# Reshaping a minibinder against a Lunatimonas DUF4442 protein

The target is a DUF4442 domain-containing protein from Lunatimonas.

Target sequence: MTTKSKLMNPIQEKFARNMMNPLKFRWFLLTKLPSVLFWGVKVNRLDQSYCELSLPYRWSTKNPFRSIYFAALSGTAELASGILCMLHLTGTGSFSMLVTGFEANFYKKATGTTRFICKDGDKLRAMLNTLKEPGQTATFIMEVVGLNAEGNSIGAFKLTWSFKKKG

Starting binder: GDDDEDDELKRRMLRLLIKILIEMLADVKEQLAEAKAEKANTDDDEEEEEIQEEIEDLEQMAPDLIGYLAKAIEALANV

Every structure and outcome here is a computer prediction, and nothing has been measured in a lab.

## Design 1: Leu16Lys/Asp64Leu

Leu16, in the binder's first helix, rests against the target's Phe38 and Trp59. Asp64, in the second helix, lies against target Trp27. For the Leu16Lys/Asp64Leu variant, the predicted strength of binding persists.

Lys16 keeps Trp59 but loses Phe38, while Leu64 still meets Trp27. A hydrophobic loss at one site might offset a gain at the other, or neither may matter much. The starting binder remains the baseline.

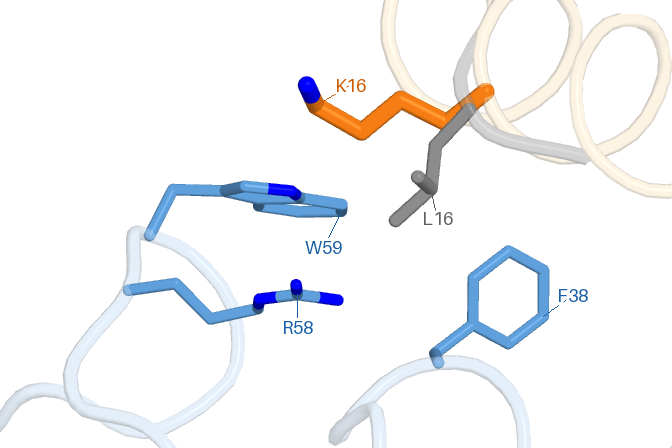
Leu16Lys near target Phe38, Arg58 and Trp59, with the old side chain gray, the new one orange and target residues blue. These views use one predicted model apiece and draw its polar contacts as dashes; the description keeps to bonds found in a majority of the models.

## Design 2: Met13Trp/Leu21Val

In the first helix, Met13 touches the target's Trp59 and Leu21 grazes its Leu30. Binding-wise, the Met13Trp/Leu21Val variant is predicted to be unchanged.

The large tryptophan spreads across target Phe38, Trp59 and Ser60, while the shorter valine loses touch. Wider contact brings no net benefit here, and neither substitution is kept.

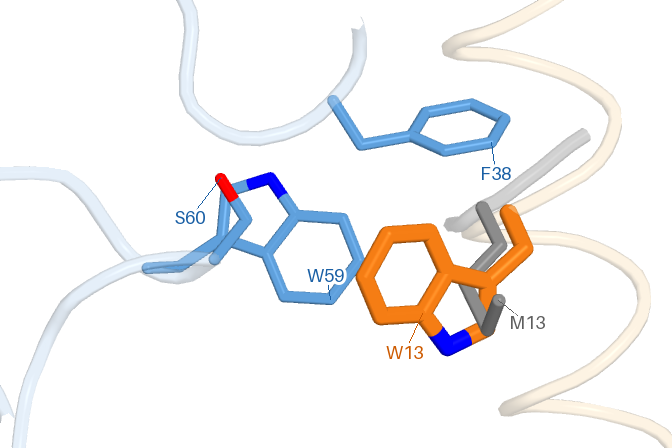
Met13Trp with target Phe38, Trp59 and Ser60.

## Design 3: Leu9Phe/Asp57Leu

Leu9, early in the first helix, only brushes the target's Trp59. Asp57, in the second, forms a salt bridge with target Lys14. With Leu9Phe/Asp57Leu in place, predicted binding rises.

Phe9 settles against Trp59. Leu57 gives up the salt bridge and leans on target Lys24, which binder Met61 stops touching. An aromatic ring suits tryptophan, and leucine suits the greasy stem of lysine, so either could explain the gain. This becomes the baseline.

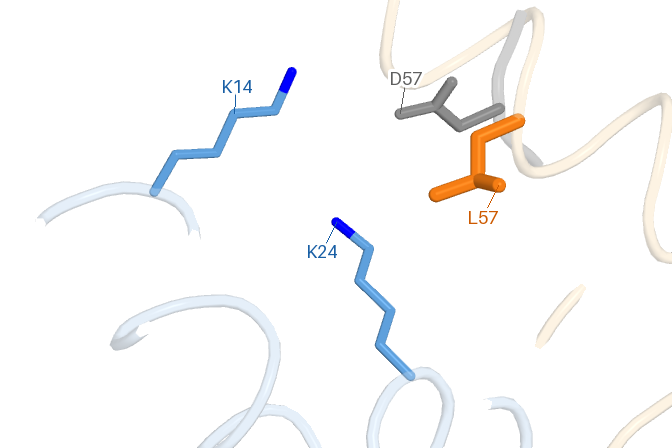
Asp57Leu with target Lys14 and Lys24.

## Design 4: Arg15Lys/Glu56Asp

Neither Arg15 in the first helix nor Glu56 in the second makes lasting contact with the target. The Arg15Lys/Glu56Asp pair leaves predicted affinity as is.

The replacements keep the same charges and also stay clear of the target, which probably explains the indifference. The baseline stands.

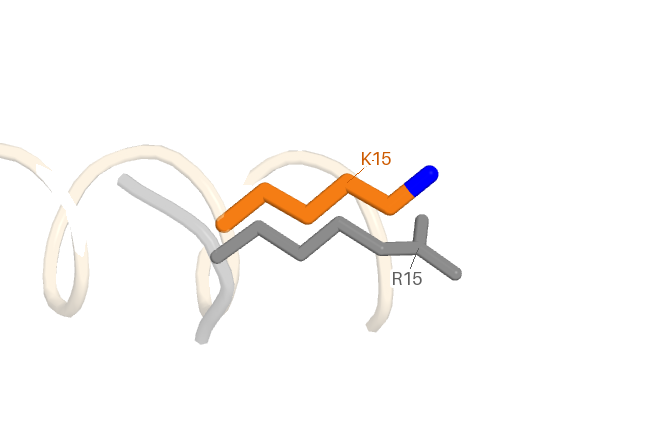
Arg15Lys, with no target residue near enough to draw.

## Design 5: Glu50Asp/Glu54Asp

Two acids in the second helix each shorten by one carbon. Glu50 has no stable partner, while Glu54 forms a salt bridge with the target's Lys24. For the Glu50Asp/Glu54Asp variant, the computed strength of binding grows.

Asp50 now nestles against target Lys14 and forms salt bridges with it and Arg17. Asp54 bridges Lys14 and Lys24, and binder Met61 regains Lys24. The charges are the same, so the shorter side chains probably position them better against this basic patch. Both join the baseline.

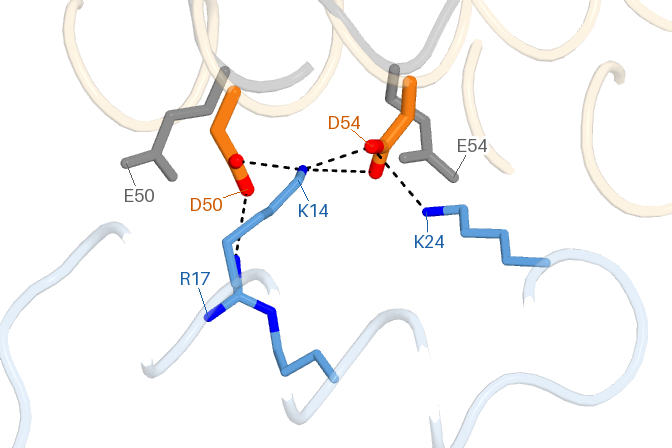
Glu50Asp and Glu54Asp with target Lys14, Arg17 and Lys24.

## Design 6: Gln60Tyr/Tyr68Lys

Along the second helix, Gln60 has no steady hold on the target, and Tyr68 lies against target Leu30. Binding-wise, the Gln60Tyr/Tyr68Lys variant is expected to be unchanged.

Tyr60 picks up target Trp27, and Lys68 retains Leu30, presumably using its hydrocarbon stem in place of the ring. Neither is carried forward.

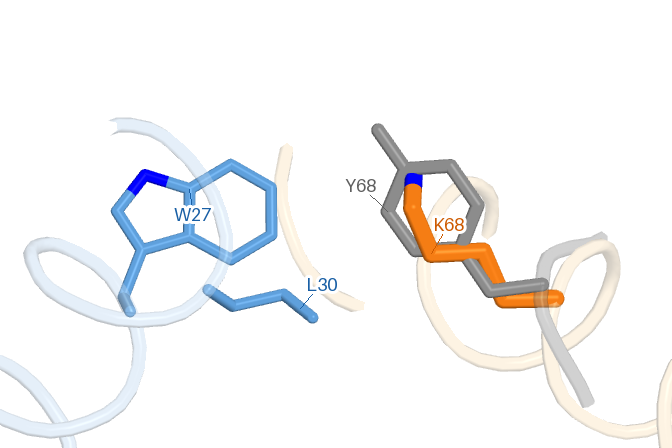
Tyr68Lys with target Trp27 and Leu30.

## Design 7: Asp2Gly/Gln60Tyr

Gln60Tyr returns, paired with a substitution at the start of the first helix. Neither Asp2 nor Gln60 engages the target. With Asp2Gly/Gln60Tyr in place, modelled binding stays level.

Gly2 remains uninvolved, and Tyr60 again reaches target Trp27. Since the tyrosine brings no gain with either partner, this extra contact seems worth little. The baseline holds.

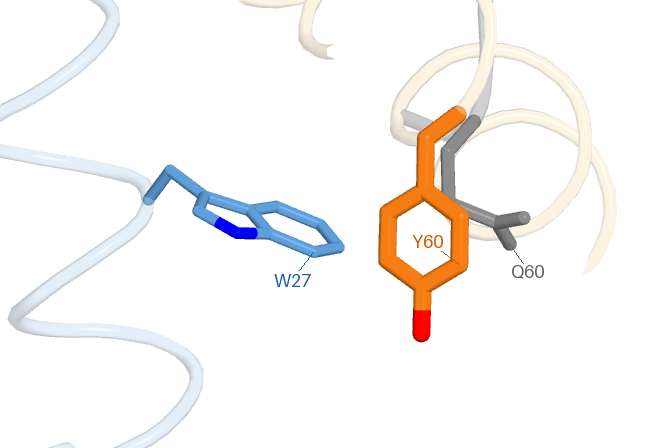
Gln60Tyr beside target Trp27.

## Design 8: Asp43Gly/Lys71Arg

Asp43 sits in the loop between the binder's helices and Lys71 late in the second helix, both without a regular target partner. Asp43Gly/Lys71Arg leaves computed affinity where it was.

Neither new residue finds the target, so the more flexible loop and the exchanged base apparently matter little. Both are dropped.

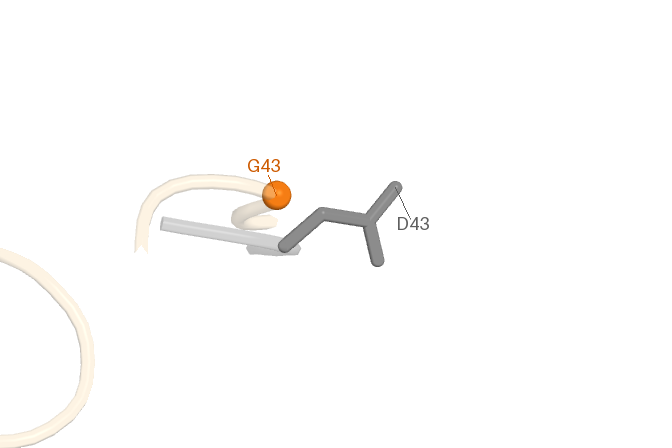
Asp43Gly, with no target residue close enough to show.

## Design 9: Ile22Thr/Ala62Gly

Ile22 in the first helix and Ala62 in the second make no consistent target contact. For the Ile22Thr/Ala62Gly variant, the expected strength of binding persists.

Threonine and glycine also stay off the interface. Both are generally less favorable in helices, but no cost shows in this prediction. The baseline is retained.

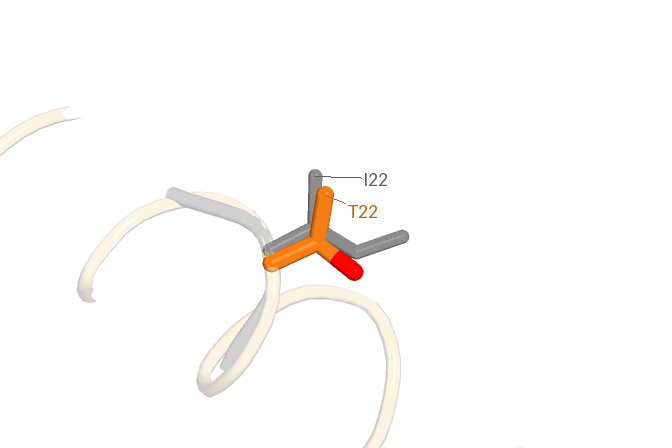
Ile22Thr, with no target residue within drawing range.

## Design 10: Ile20Val/Leu58Tyr

Ile20, in the first helix, sits against the target's Leu37. Leu58, in the second, skims target Leu23. Binding-wise, the Ile20Val/Leu58Tyr variant is predicted to be impaired.

Val20 still touches Leu37, and Tyr58 presses on target Leu23 and Lys24, so the contacts alone don't explain the decline. Valine may fill its space less well, or tyrosine may crowd its neighbors. The pair is discarded.

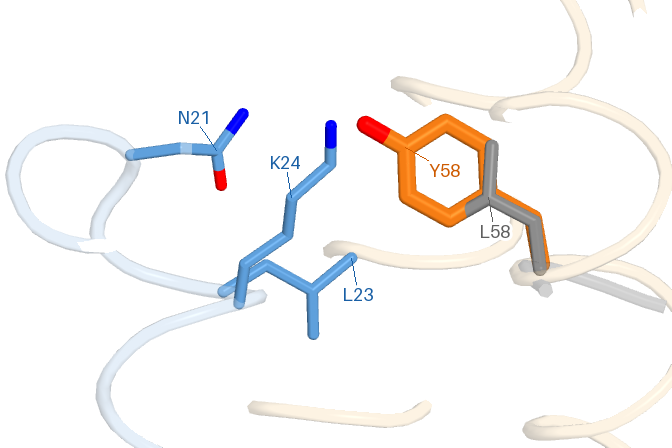
Leu58Tyr with target Asn21, Leu23 and Lys24.

## Design 11: Met13Phe/Leu17Tyr

In the baseline's first helix, Met13 contacts the target's Phe38 and Trp59, and Leu17 also meets Phe38. With Met13Phe/Leu17Tyr in place, predicted binding stays level.

Both rings lie against Phe38, though position 13 loses Trp59. As with tryptophan in design 2, this surface seems to accept aromatics without rewarding them. The baseline stays.

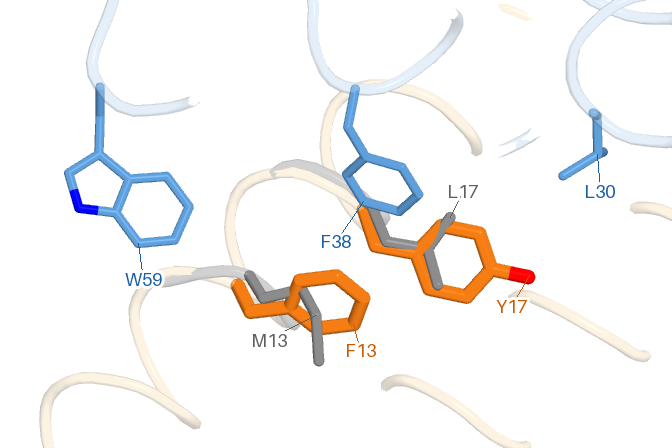
Met13Phe and Leu17Tyr with target Leu30, Phe38 and Trp59.

## Design 12: Arg12Tyr/Met61Tyr

Arg12, in the first helix, leans on the target's Trp59, close to the like charge of target Lys62. Met61, in the second, fits against target Leu23, Lys24 and Trp27. Arg12Tyr/Met61Tyr sharply weakens predicted affinity.

Tyr12 removes the charge pairing but hardly reaches Trp59. Tyr61 loses Lys24, while binder Tyr68 gains Trp27. A rigid ring may fit poorly where methionine could bend, though the loosened hold on Trp59 could equally be responsible. Neither is adopted.

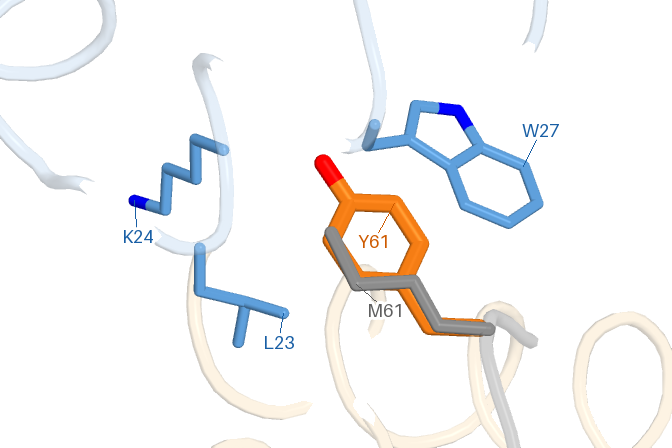
Met61Tyr with target Leu23, Lys24 and Trp27.

## Design 13: Glu23Met/Met24Ile

Midway along the first helix, binder Glu23 forms a salt bridge with the target's Arg26. Binder Met24 reaches target Leu23, Arg26, Trp27 and Leu30. For the Glu23Met/Met24Ile variant, the modelled strength of binding shrinks greatly.

Met23 has no stable contact, and Ile24 keeps only Arg26. Binder Asp27 takes over the salt bridge and binder Leu21 meets Leu30, but Asp50 no longer nestles against target Lys14 and Met61 leaves target Lys24. Short, branched isoleucine probably cannot match methionine's reach, although losing the glutamate may also hurt. The baseline is kept.

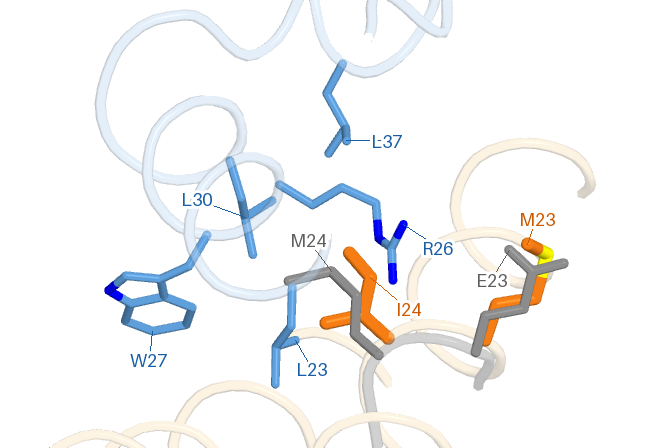
Met24Ile and Glu23Met with target Leu23, Arg26, Trp27, Leu30 and Leu37.

## Design 14: Asp54Gln/Leu57Met

In the second helix, Asp54 forms salt bridges with the target's Lys14 and Lys24, and Leu57 rests against Lys24. Binding-wise, the Asp54Gln/Leu57Met variant is computed to be impaired.

Met57 preserves its contact, but neutral Gln54 merely brushes Lys24. Binder Asp50 also loses target Lys14 and Arg17. This unravelling of the charge network is the likelier cause, though the substitutions are not tested apart. Both are set aside.

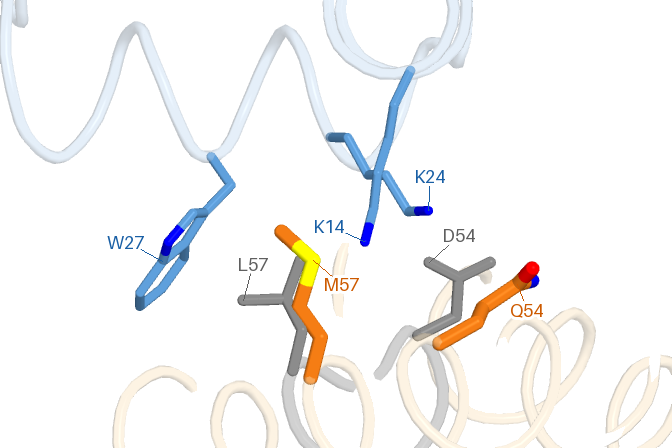
Leu57Met and Asp54Gln with target Lys14, Lys24 and Trp27.

## Design 15: Asp27Tyr/Met61Ile

Binder Asp27, in the first helix, touches the target's Leu23. Met61 approaches that same leucine from the second helix, along with target Lys24 and Trp27. With Asp27Tyr/Met61Ile in place, predicted binding falls steeply.

The variant has no reliable docked arrangement, so its contacts cannot be read. A bulky tyrosine and a branched isoleucine could each disturb the fit around Leu23. The baseline is unchanged.

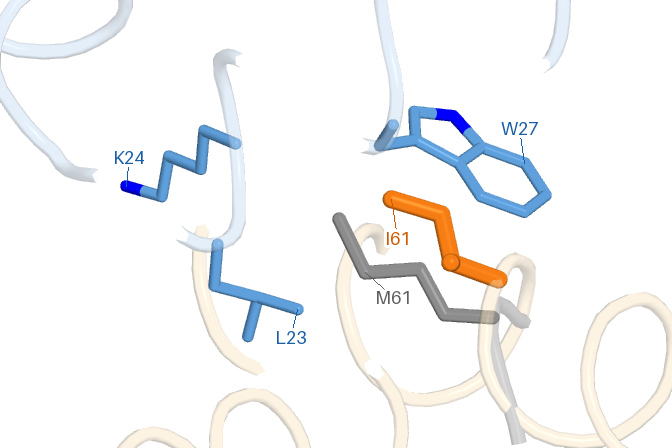
Met61Ile, laid onto the earlier design's pose, with target Leu23, Lys24 and Trp27.

## Design 16: Gln31Asn/Glu53Trp

Gln31, in the first helix, hydrogen-bonds to the target's Asn21 and touches its Leu23. Glu53, in the second, now only grazes target Lys14. Gln31Asn/Glu53Trp weakens expected affinity.

Asn31 keeps the same interactions and Trp53 still just grazes Lys14, but binder Leu57 and Met61 both lose target Lys24. A shorter hydrogen-bonding arm or a bulky ring may shift the second helix, and removing an acid near the basic patch could contribute. Neither is kept.

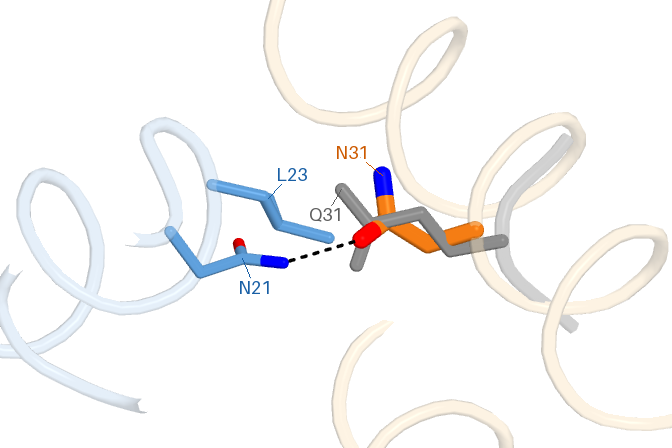
Gln31Asn with target Asn21 and Leu23.

## Design 17: Phe9Gln/Asp50Ser

Binder Phe9 lies against the target's Trp59, while Asp50 touches target Lys14 and forms salt bridges with it and Arg17. For the Phe9Gln/Asp50Ser variant, the predicted strength of binding persists.

Gln9 hydrogen-bonds to Trp59, and Ser50 hydrogen-bonds to Lys14, including through backbone. These polar contacts may compensate, suggesting that neither the ring nor this charge is essential. The baseline keeps Phe9 and Asp50.

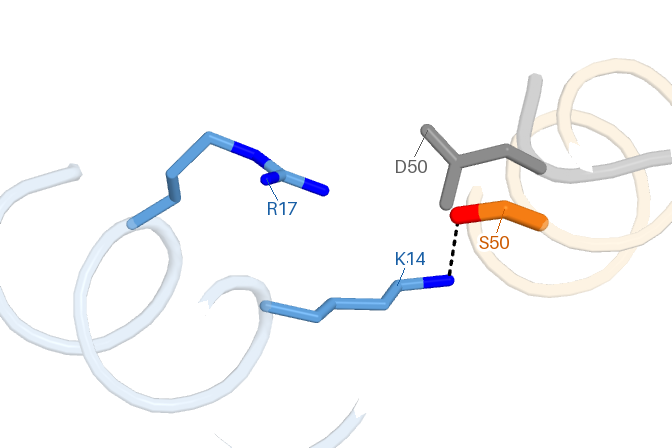
Asp50Ser with target Lys14 and Arg17.

## Design 18: Asp27Tyr/Met61Ser

Asp27Tyr is now paired with a small polar residue at position 61. Binder Asp27 and Met61 both contact the target's Leu23, and Met61 also covers target Lys24 and Trp27. Binding-wise, the Asp27Tyr/Met61Ser variant is predicted to be severely impaired.

Again no dependable pose emerges. Tyrosine, isoleucine and serine at 61 all accompany large losses, suggesting that methionine's length and flexibility matter. Yet none appears alone, and Asp27Tyr could explain both uncertain poses. The baseline stands.

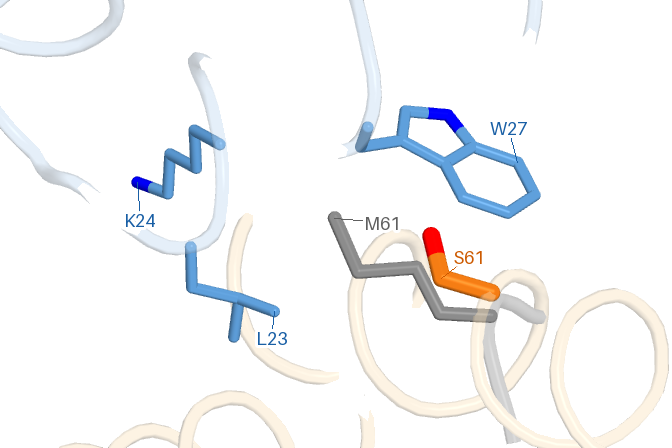
Met61Ser, overlaid on the earlier design's pose, with target Leu23, Lys24 and Trp27.

## What the target wants

The best binder is design 5, carrying Leu9Phe/Glu50Asp/Glu54Asp/Asp57Leu. Its interface is confidently modelled, and its predicted binding is far better than the starting binder's.

Final binder: GDDDEDDEFKRRMLRLLIKILIEMLADVKEQLAEAKAEKANTDDDEEEEDIQEDIELLEQMAPDLIGYLAKAIEALANV

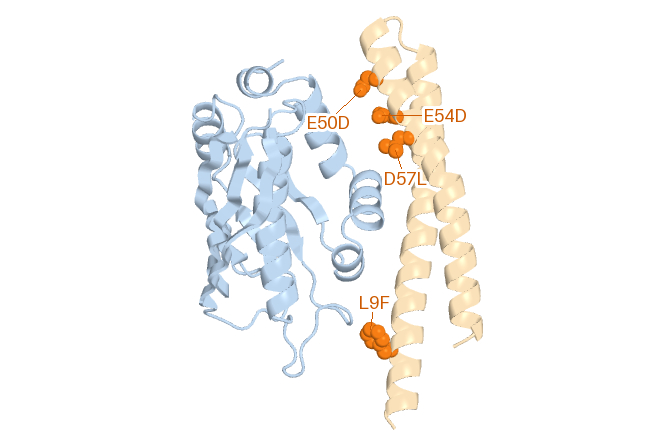
The final complex, with the target pale blue, the binder pale orange and side chains that differ from the start as orange spheres.

The predictions favor long, flexible hydrophobic side chains at the center, where binder Met24 and Met61 share the target's Leu23 and Trp27. Around them, the favored binder keeps Glu23 against target Arg26, Ile20 against Leu37, Asp27 against Leu23 and Gln31 bonded to Asn21, though paired substitutions leave each one's importance uncertain.

At the target's basic patch of Lys14, Arg17 and Lys24, they favor a short acid at binder position 54, an aspartate or possibly a small hydrogen-bonding residue at 50, and leucine at 57. The target's Phe38 and Trp59 are more permissive, accepting varied side chains at binder positions 9, 13, 16 and 17.

The changes to avoid, on these predictions, are replacing either central methionine, neutralizing Asp54, and introducing large rings at binder positions 12, 27, 53 or 58, each seen only alongside another substitution. Changes away from the interface bring no predicted gain, and an added contact does not by itself make a better design.